Client: What chemical problem does this site on the bacterial addiction module toxin RelE pose for a nanobody?

The target is: MLFFYTMRIIAKRTLREFWKCDPAYLNCRGPLEAWHAIVAQSDWKTPAKIKDQFRHASFIKGNRVVFNIAGNKYRLLVKINYPHGVVYIRFIGTHAQYDQIDAETV

The starting nanobody is: EVQLQESGGGLVQAGGSLRLSCAASGSTLLIMATGWYRQAPGKQREVVAVIHSGGSTEYVDSVKGRFTISRDNAKNTVYLQMNSLKPEDTAVYYCNVRLLVYFGKEEWGKGTLVTVSS

Backbone model:
Amino acid sequence: MLFFYTMRIIAKRTLREFWKCDPAYLNCRGPLEAWHAIVAQSDWKTPAKIKDQFRHASFIKGNRVVFNIAGNKYRLLVKINYPHGVVYIRFIGTHAQYDQIDAETV
Amino acid sequence: EVQLQESGGGLVQAGGSLRLSCAASGSTLLIMATGWYRQAPGKQREVVAVIHSGGSTEYVDSVKGRFTISRDNAKNTVYLQMNSLKPEDTAVYYCNVRLLVYFGKEEWGKGTLVTVSS
Repeated sequence: MLFFYTMRIIAKRTLREFWKCDPAYLNCRGPLEAWHAIVAQSDWKTPAKIKDQFRHASFIKGNRVVFNIAGNKYRLLVKINYPHGVVYIRFIGTHAQYDQIDAETV
Repeated sequence: EVQLQESGGGLVQAGGSLRLSCAASGSTLLIMATGWYRQAPGKQREVVAVIHSGGSTEYVDSVKGRFTISRDNAKNTVYLQMNSLKPEDTAVYYCNVRLLVYFGKEEWGKGTLVTVSS
């Protein structure tokens, strides 16, 4: 018997803390909640499945994926454990903030 | 990475005032919150005050009305104005930042000693 597995996202609190820390980021709340809702109902077994749902996603070594949020205003970086169906949120921020991180190690 | 340098500690008589400074350098755009913590001898480190990047502030009850946290974005510096100091405020005061990374990674300063005499 096969069980249907949806992605477990760790953690929505990180997204909430971002848009709450500064009123300038409130406009990402809706897009981030939409992203979260889609992913929470997804079964991402391969990068191809992600690309089907998020055509503009960028793929980085180490099972890392960068999503554009609210157009090009924000970058959301995750690391994915495909065997266990887990999405770890590694970074959320503006384009300028994203340029300050090392996306391969954060 | 963010580096933090505290200053402004010292010896002051009860009822006096001190202003602590925490200057940040490096990847300062990544800072979500800056806080002051203190550790008295033989006790655990405790939060004193926090300022979030949007400007909201939080204080532990024992310092409300006496301490004020503020920020100068042009200097990348956060201040703790400490008024009406009491001997029980004696501690090493540490600056801390929480970053825009998973679980809000923290960076700490080296601390500055505040001694309040009777």

Consultant: The site mixes aromatic and aliphatic side chains with charged and amide groups, across helices, strands and loops. A binder has to cover the greasy parts without stranding polar groups away from water or a partner. Structures here are computed, and every verdict on binding comes from a prediction, not a measurement. Numbering runs sequentially along each chain, not by an antibody scheme.

Client: How does the candidate with L30->P in CDR1 fare?

Consultant: It underperforms the starting design in silico. Leucine lies against the target's F91, Q97, Q100 and I101. The proline variant cannot be placed reliably, so any explanation is tentative, but proline has less reach and restricts the backbone. L30 stays.

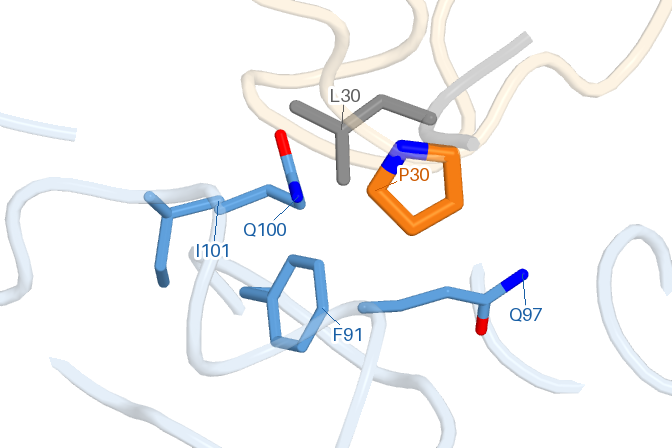
L30->P is overlaid on the earlier pose near target F91, Q97, Q100 and I101, with the old side chain gray, the new one orange and target residues blue. Only one of the repeated predictions is pictured each time, with dashes for its possible hydrogen bonds; the discussion ignores those that don't recur across predictions.

Client: What about S53->R in CDR2?

Consultant: Computed binding goes up. Serine hydrogen-bonds to the backbone of target C21. Arginine bonds to that backbone through its own, rests against target C21, D22 and Y25, and hydrogen-bonds to Y25. Its length and polar tip probably engage surface that serine cannot reach. This becomes the best design so far.

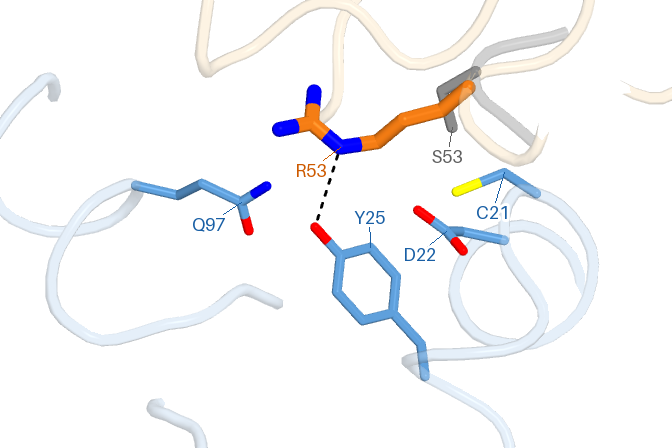
S53->R is shown with target C21, D22, Y25 and Q97.

Client: And H52->L, next door?

Consultant: Predicted binding is stronger, and the mutation is carried forward with R53. Histidine only grazes target C21, whereas leucine settles against it. A nonpolar side chain plausibly suits cysteine better than a polar ring does.

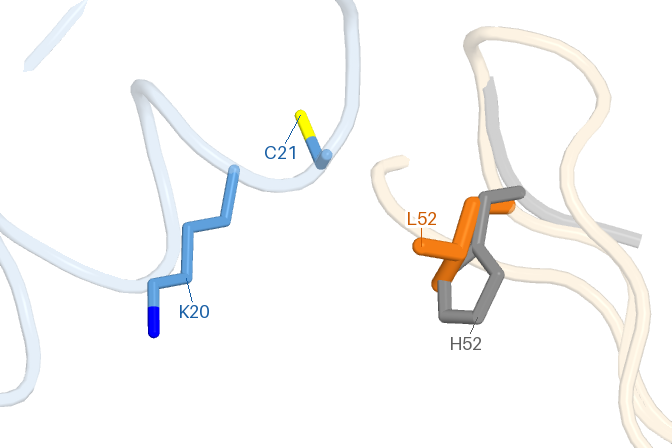
H52->L appears beside target K20 and C21.

Client: What does L29->R do in CDR1?

Consultant: Computed binding goes down, so L29 stays. Leucine contacts target A96 and Q100 and makes a backbone hydrogen bond to Q97. Arginine retains only the Q100 contact, and the binder's V101 also loses touch with target V106. The long, charged side chain seems to fit this helix less well.

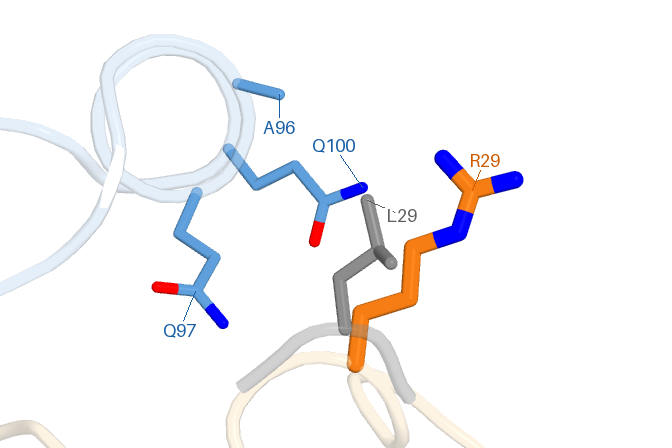
L29->R is shown with target A96, Q97 and Q100.

Client: How about M32->Y in the same loop?

Consultant: Predicted binding is far weaker, and M32 is retained. Methionine lies against target E17 and C21. A rigid ring may not fit where that flexible chain does, though the variant has no dependable pose to support the idea.

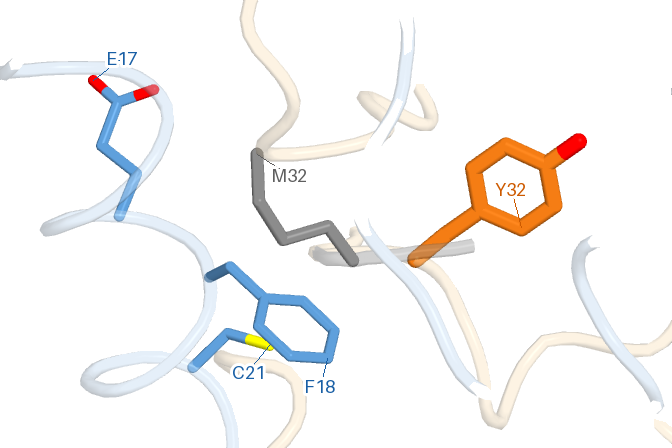
M32->Y is overlaid on the earlier pose beside target E17, F18 and C21.

Client: Suppose a candidate combines L30->F in CDR1 with R53->K in CDR2?

Consultant: It underperforms the best design so far by a wide margin in silico. Phenylalanine keeps leucine's contacts with target Q97, Q100 and I101 and adds F91. Lysine keeps the backbone bond to target C21 and a salt bridge to D22 that arginine also makes in this design, but lacks the hydrogen bond to Y25. Meanwhile, target Q97 loses its hydrogen bond with binder L29 and its contact with binder L100. Either mutation could be responsible, and neither is kept.

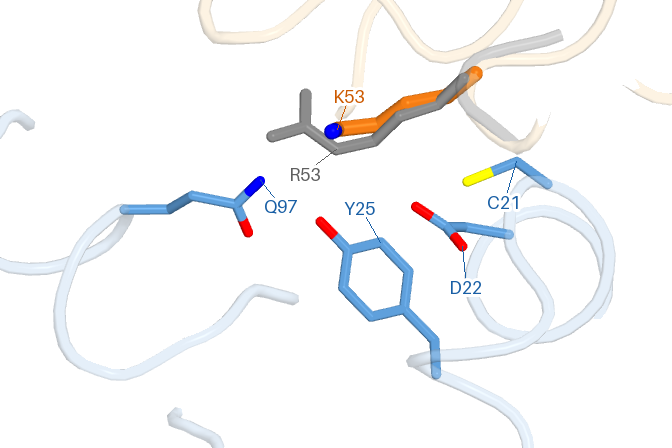
R53->K is shown with target C21, D22, Y25 and Q97.

Client: What happens with S27->F in CDR1?

Consultant: Computed binding drops, so S27 remains. Serine just brushes target Q100, while phenylalanine leans on it, and binder V101 gains contact with target F91. These added contacts do not explain the decline.

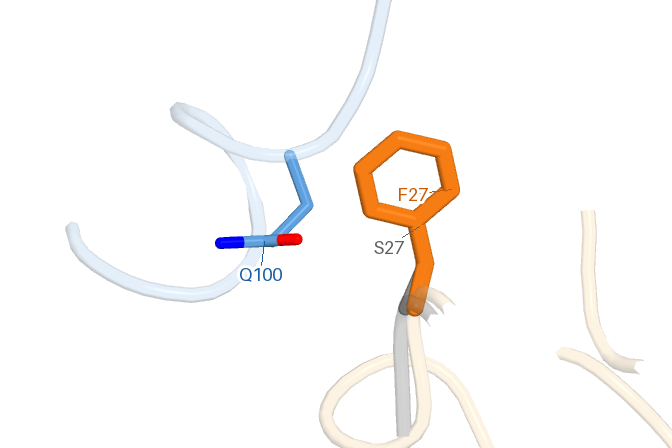
S27->F appears next to target Q100.

Client: And V101->G together with E106->K, both in CDR3?

Consultant: This candidate outperforms the best design so far in silico, and both mutations are carried forward. Valine contacts target V106, whereas glycine only skims R90, F91 and V106. Binder Y102 also loses its packing and backbone hydrogen bond with target R90. Binder position 106 has no lasting target contact as either glutamate or lysine. The contacts offer no clear reason for the gain. Loop flexibility or altered charge might help, but neither mutation can be credited alone.

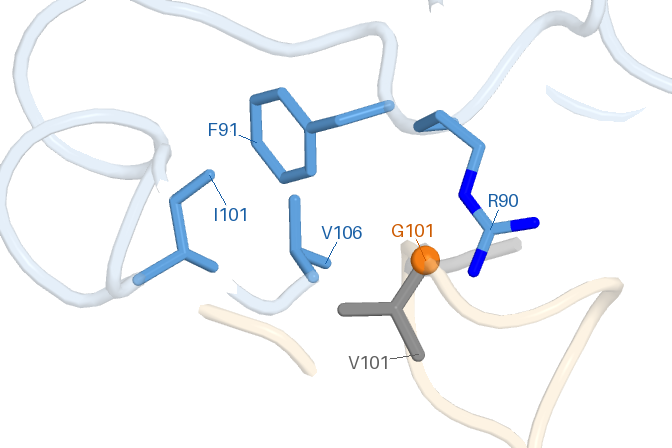
V101->G is shown with target R90, F91, I101 and V106.

Client: How does L29->G in CDR1 compare?

Consultant: Predicted binding is weaker. Leucine covers target A96, Q97 and Q100, with a backbone hydrogen bond to Q97. Glycine loses that bond and hardly reaches Q97 and Q100, although binder F103 gains contacts with target T14 and F91. Together with the arginine result, this suggests that the helix favors a medium-sized nonpolar partner. L29 stays.

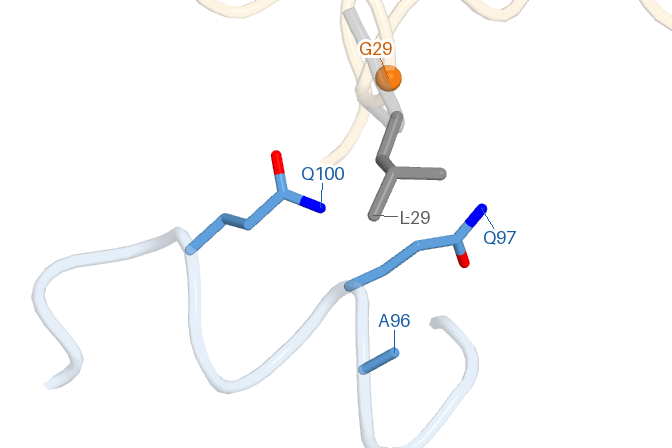
L29->G appears with target A96, Q97 and Q100.

Client: What about L100->Y in CDR3?

Consultant: Computed binding falls sharply, so the leucine is kept. It nestles against target F18, F91 and Q97, while tyrosine manages only a glancing contact with F91. This largely aromatic patch probably cannot accommodate the longer, hydroxyl-tipped ring.

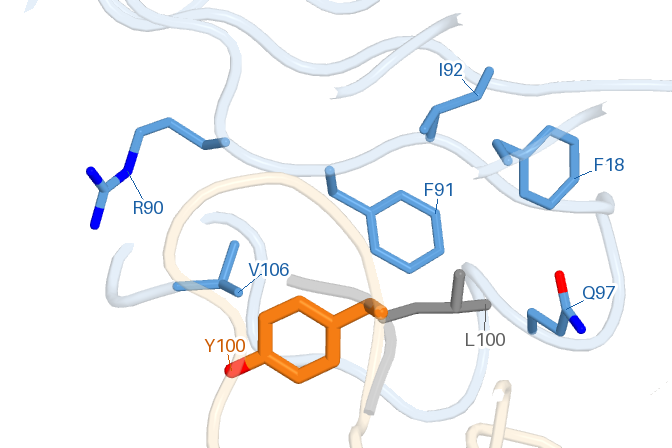
L100->Y is shown among target F18, R90, F91, I92, Q97 and V106.

Client: And G101->R in that loop?

Consultant: It underperforms in silico, leaving G101 in place. Where glycine lightly touches target R90, F91 and V106, arginine presses against V106, and binder Y102 regains contact with target R90. The contacts alone do not account for this result, but a side chain here may restrict the loop's shape.

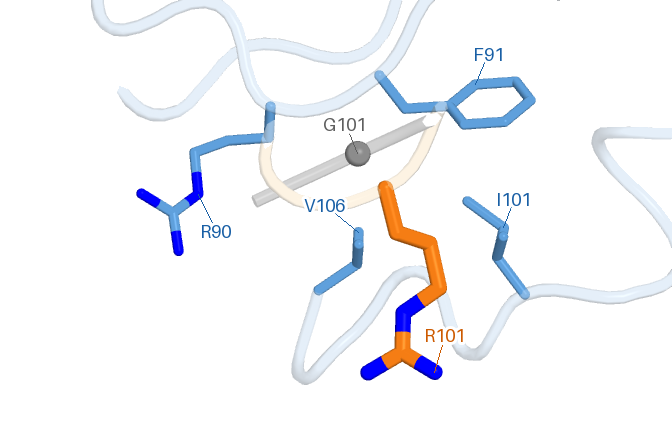
G101->R appears with target R90, F91, I101 and V106.

Client: What does G54->M do in CDR2?

Consultant: Predicted binding is much weaker, and G54 stays. Methionine reaches target D22 and P23 but gives up glycine's backbone hydrogen bond with C21. Binder L52 also loses target C21, and binder R53 loses its backbone bond to C21 and its packing against Y25. New CDR1 contacts with target Q100 and F91 do not compensate. Glycine likely permits the close backbone approach on which its neighbors depend.

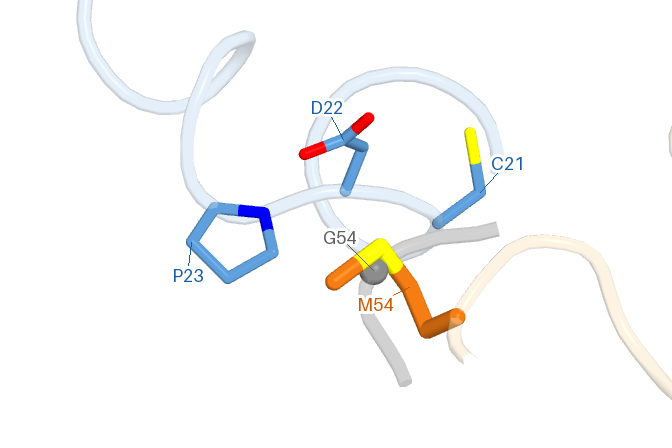
G54->M is shown beside target C21, D22 and P23.

Client: How does L52->Y fare, also in CDR2?

Consultant: Computed binding goes down, so L52 is retained. Both side chains lie against target C21, which leaves the difference unexplained by contacts. Since histidine also trails leucine, an aliphatic group may fit here better than a ring with polar atoms.

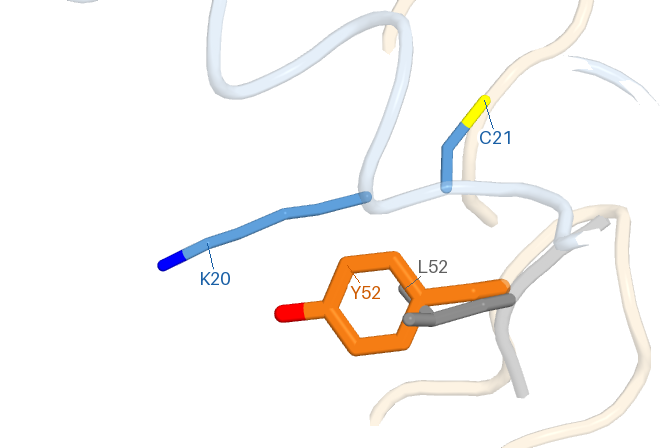
L52->Y appears with target K20 and C21.

Client: What about R98->N in CDR3?

Consultant: That candidate underperforms in silico. Arginine forms a salt bridge with target E17, while the shorter, neutral asparagine makes no persistent contact. Losing the charge pair is the likely cost, and R98 stays.

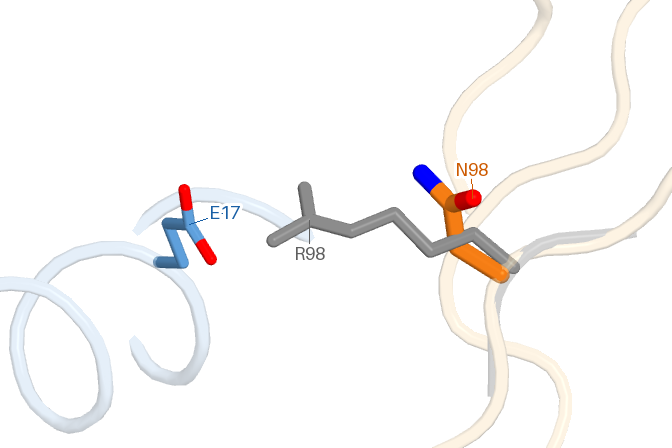
R98->N is shown with target E17.

Client: And G101->D in CDR3?

Consultant: Predicted binding weakens, so glycine remains. Aspartate replaces glycine's light touches with firmer contact on target V106, but binder Y102 loses its own packing there. With both arginine and aspartate trailing glycine, room or backbone freedom may matter more than the sign of the charge.

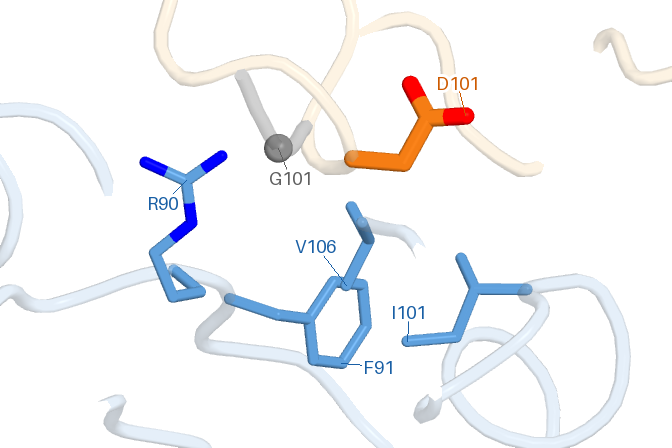
G101->D appears among target R90, F91, I101 and V106.

Client: What if R98->L and L100->V come together in CDR3?

Consultant: Computed binding declines, and neither is adopted. Leucine at 98 loses the salt bridge to target E17 and finds no stable partner. Valine at 100 still meets target F18 and F91 but no longer Q97, while binder R53 gains packing against target C21. The lost bridge echoes the asparagine result, but the two mutations' effects cannot be separated.

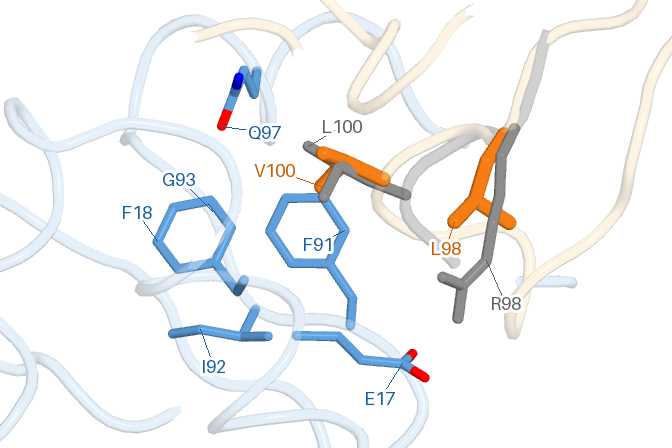
R98->L and L100->V are shown with target E17, F18, F91, I92, G93 and Q97.

Client: Which design is best overall?

Consultant: The one carrying H52->L, S53->R, V101->G and E106->K. Its predicted binding is far stronger than the starting design's, and its interface is modelled with confidence.

Its sequence is: EVQLQESGGGLVQAGGSLRLSCAASGSTLLIMATGWYRQAPGKQREVVAVILRGGSTEYVDSVKGRFTISRDNAKNTVYLQMNSLKPEDTAVYYCNVRLLGYFGKKEWGKGTLVTVSS

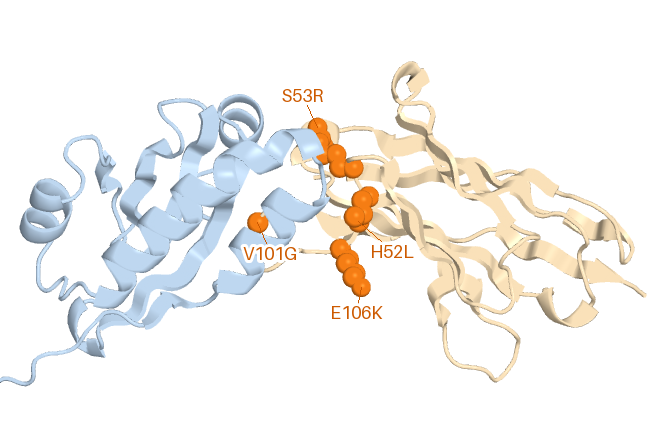
The final complex is shown with the target pale blue, the binder pale orange and the side chains that differ from the start as orange spheres.

Client: So what does this target want from a binder?

Consultant: The predictions favor medium-sized nonpolar side chains supported by well-placed arginines. Binder L29 and L30 cover the target's A96, Q97, Q100 and I101, binder L100 meets target F18, F91 and Q97, and binder M32 and L52 rest against target C21. Arginine at binder position 53 pairs with target D22 and hydrogen-bonds to Y25, while arginine at 98 pairs with target E17.

They also favor glycine at binder position 54, whose backbone bonds to target C21, and at 101, where the neighboring Y102 engages target T105 and V106. Binder K106 accompanies that glycine, but its own contribution is unknown.

On the binder, the predictions argue against proline at 30, phenylalanine at 27, tyrosine at 32, 52 or 100, arginine or glycine at 29, methionine at 54, either charge at 101, and giving up the arginine at 98. Added contact alone is a poor guide here: the favored residues fit while preserving their neighbors' hydrogen bonds and salt bridges.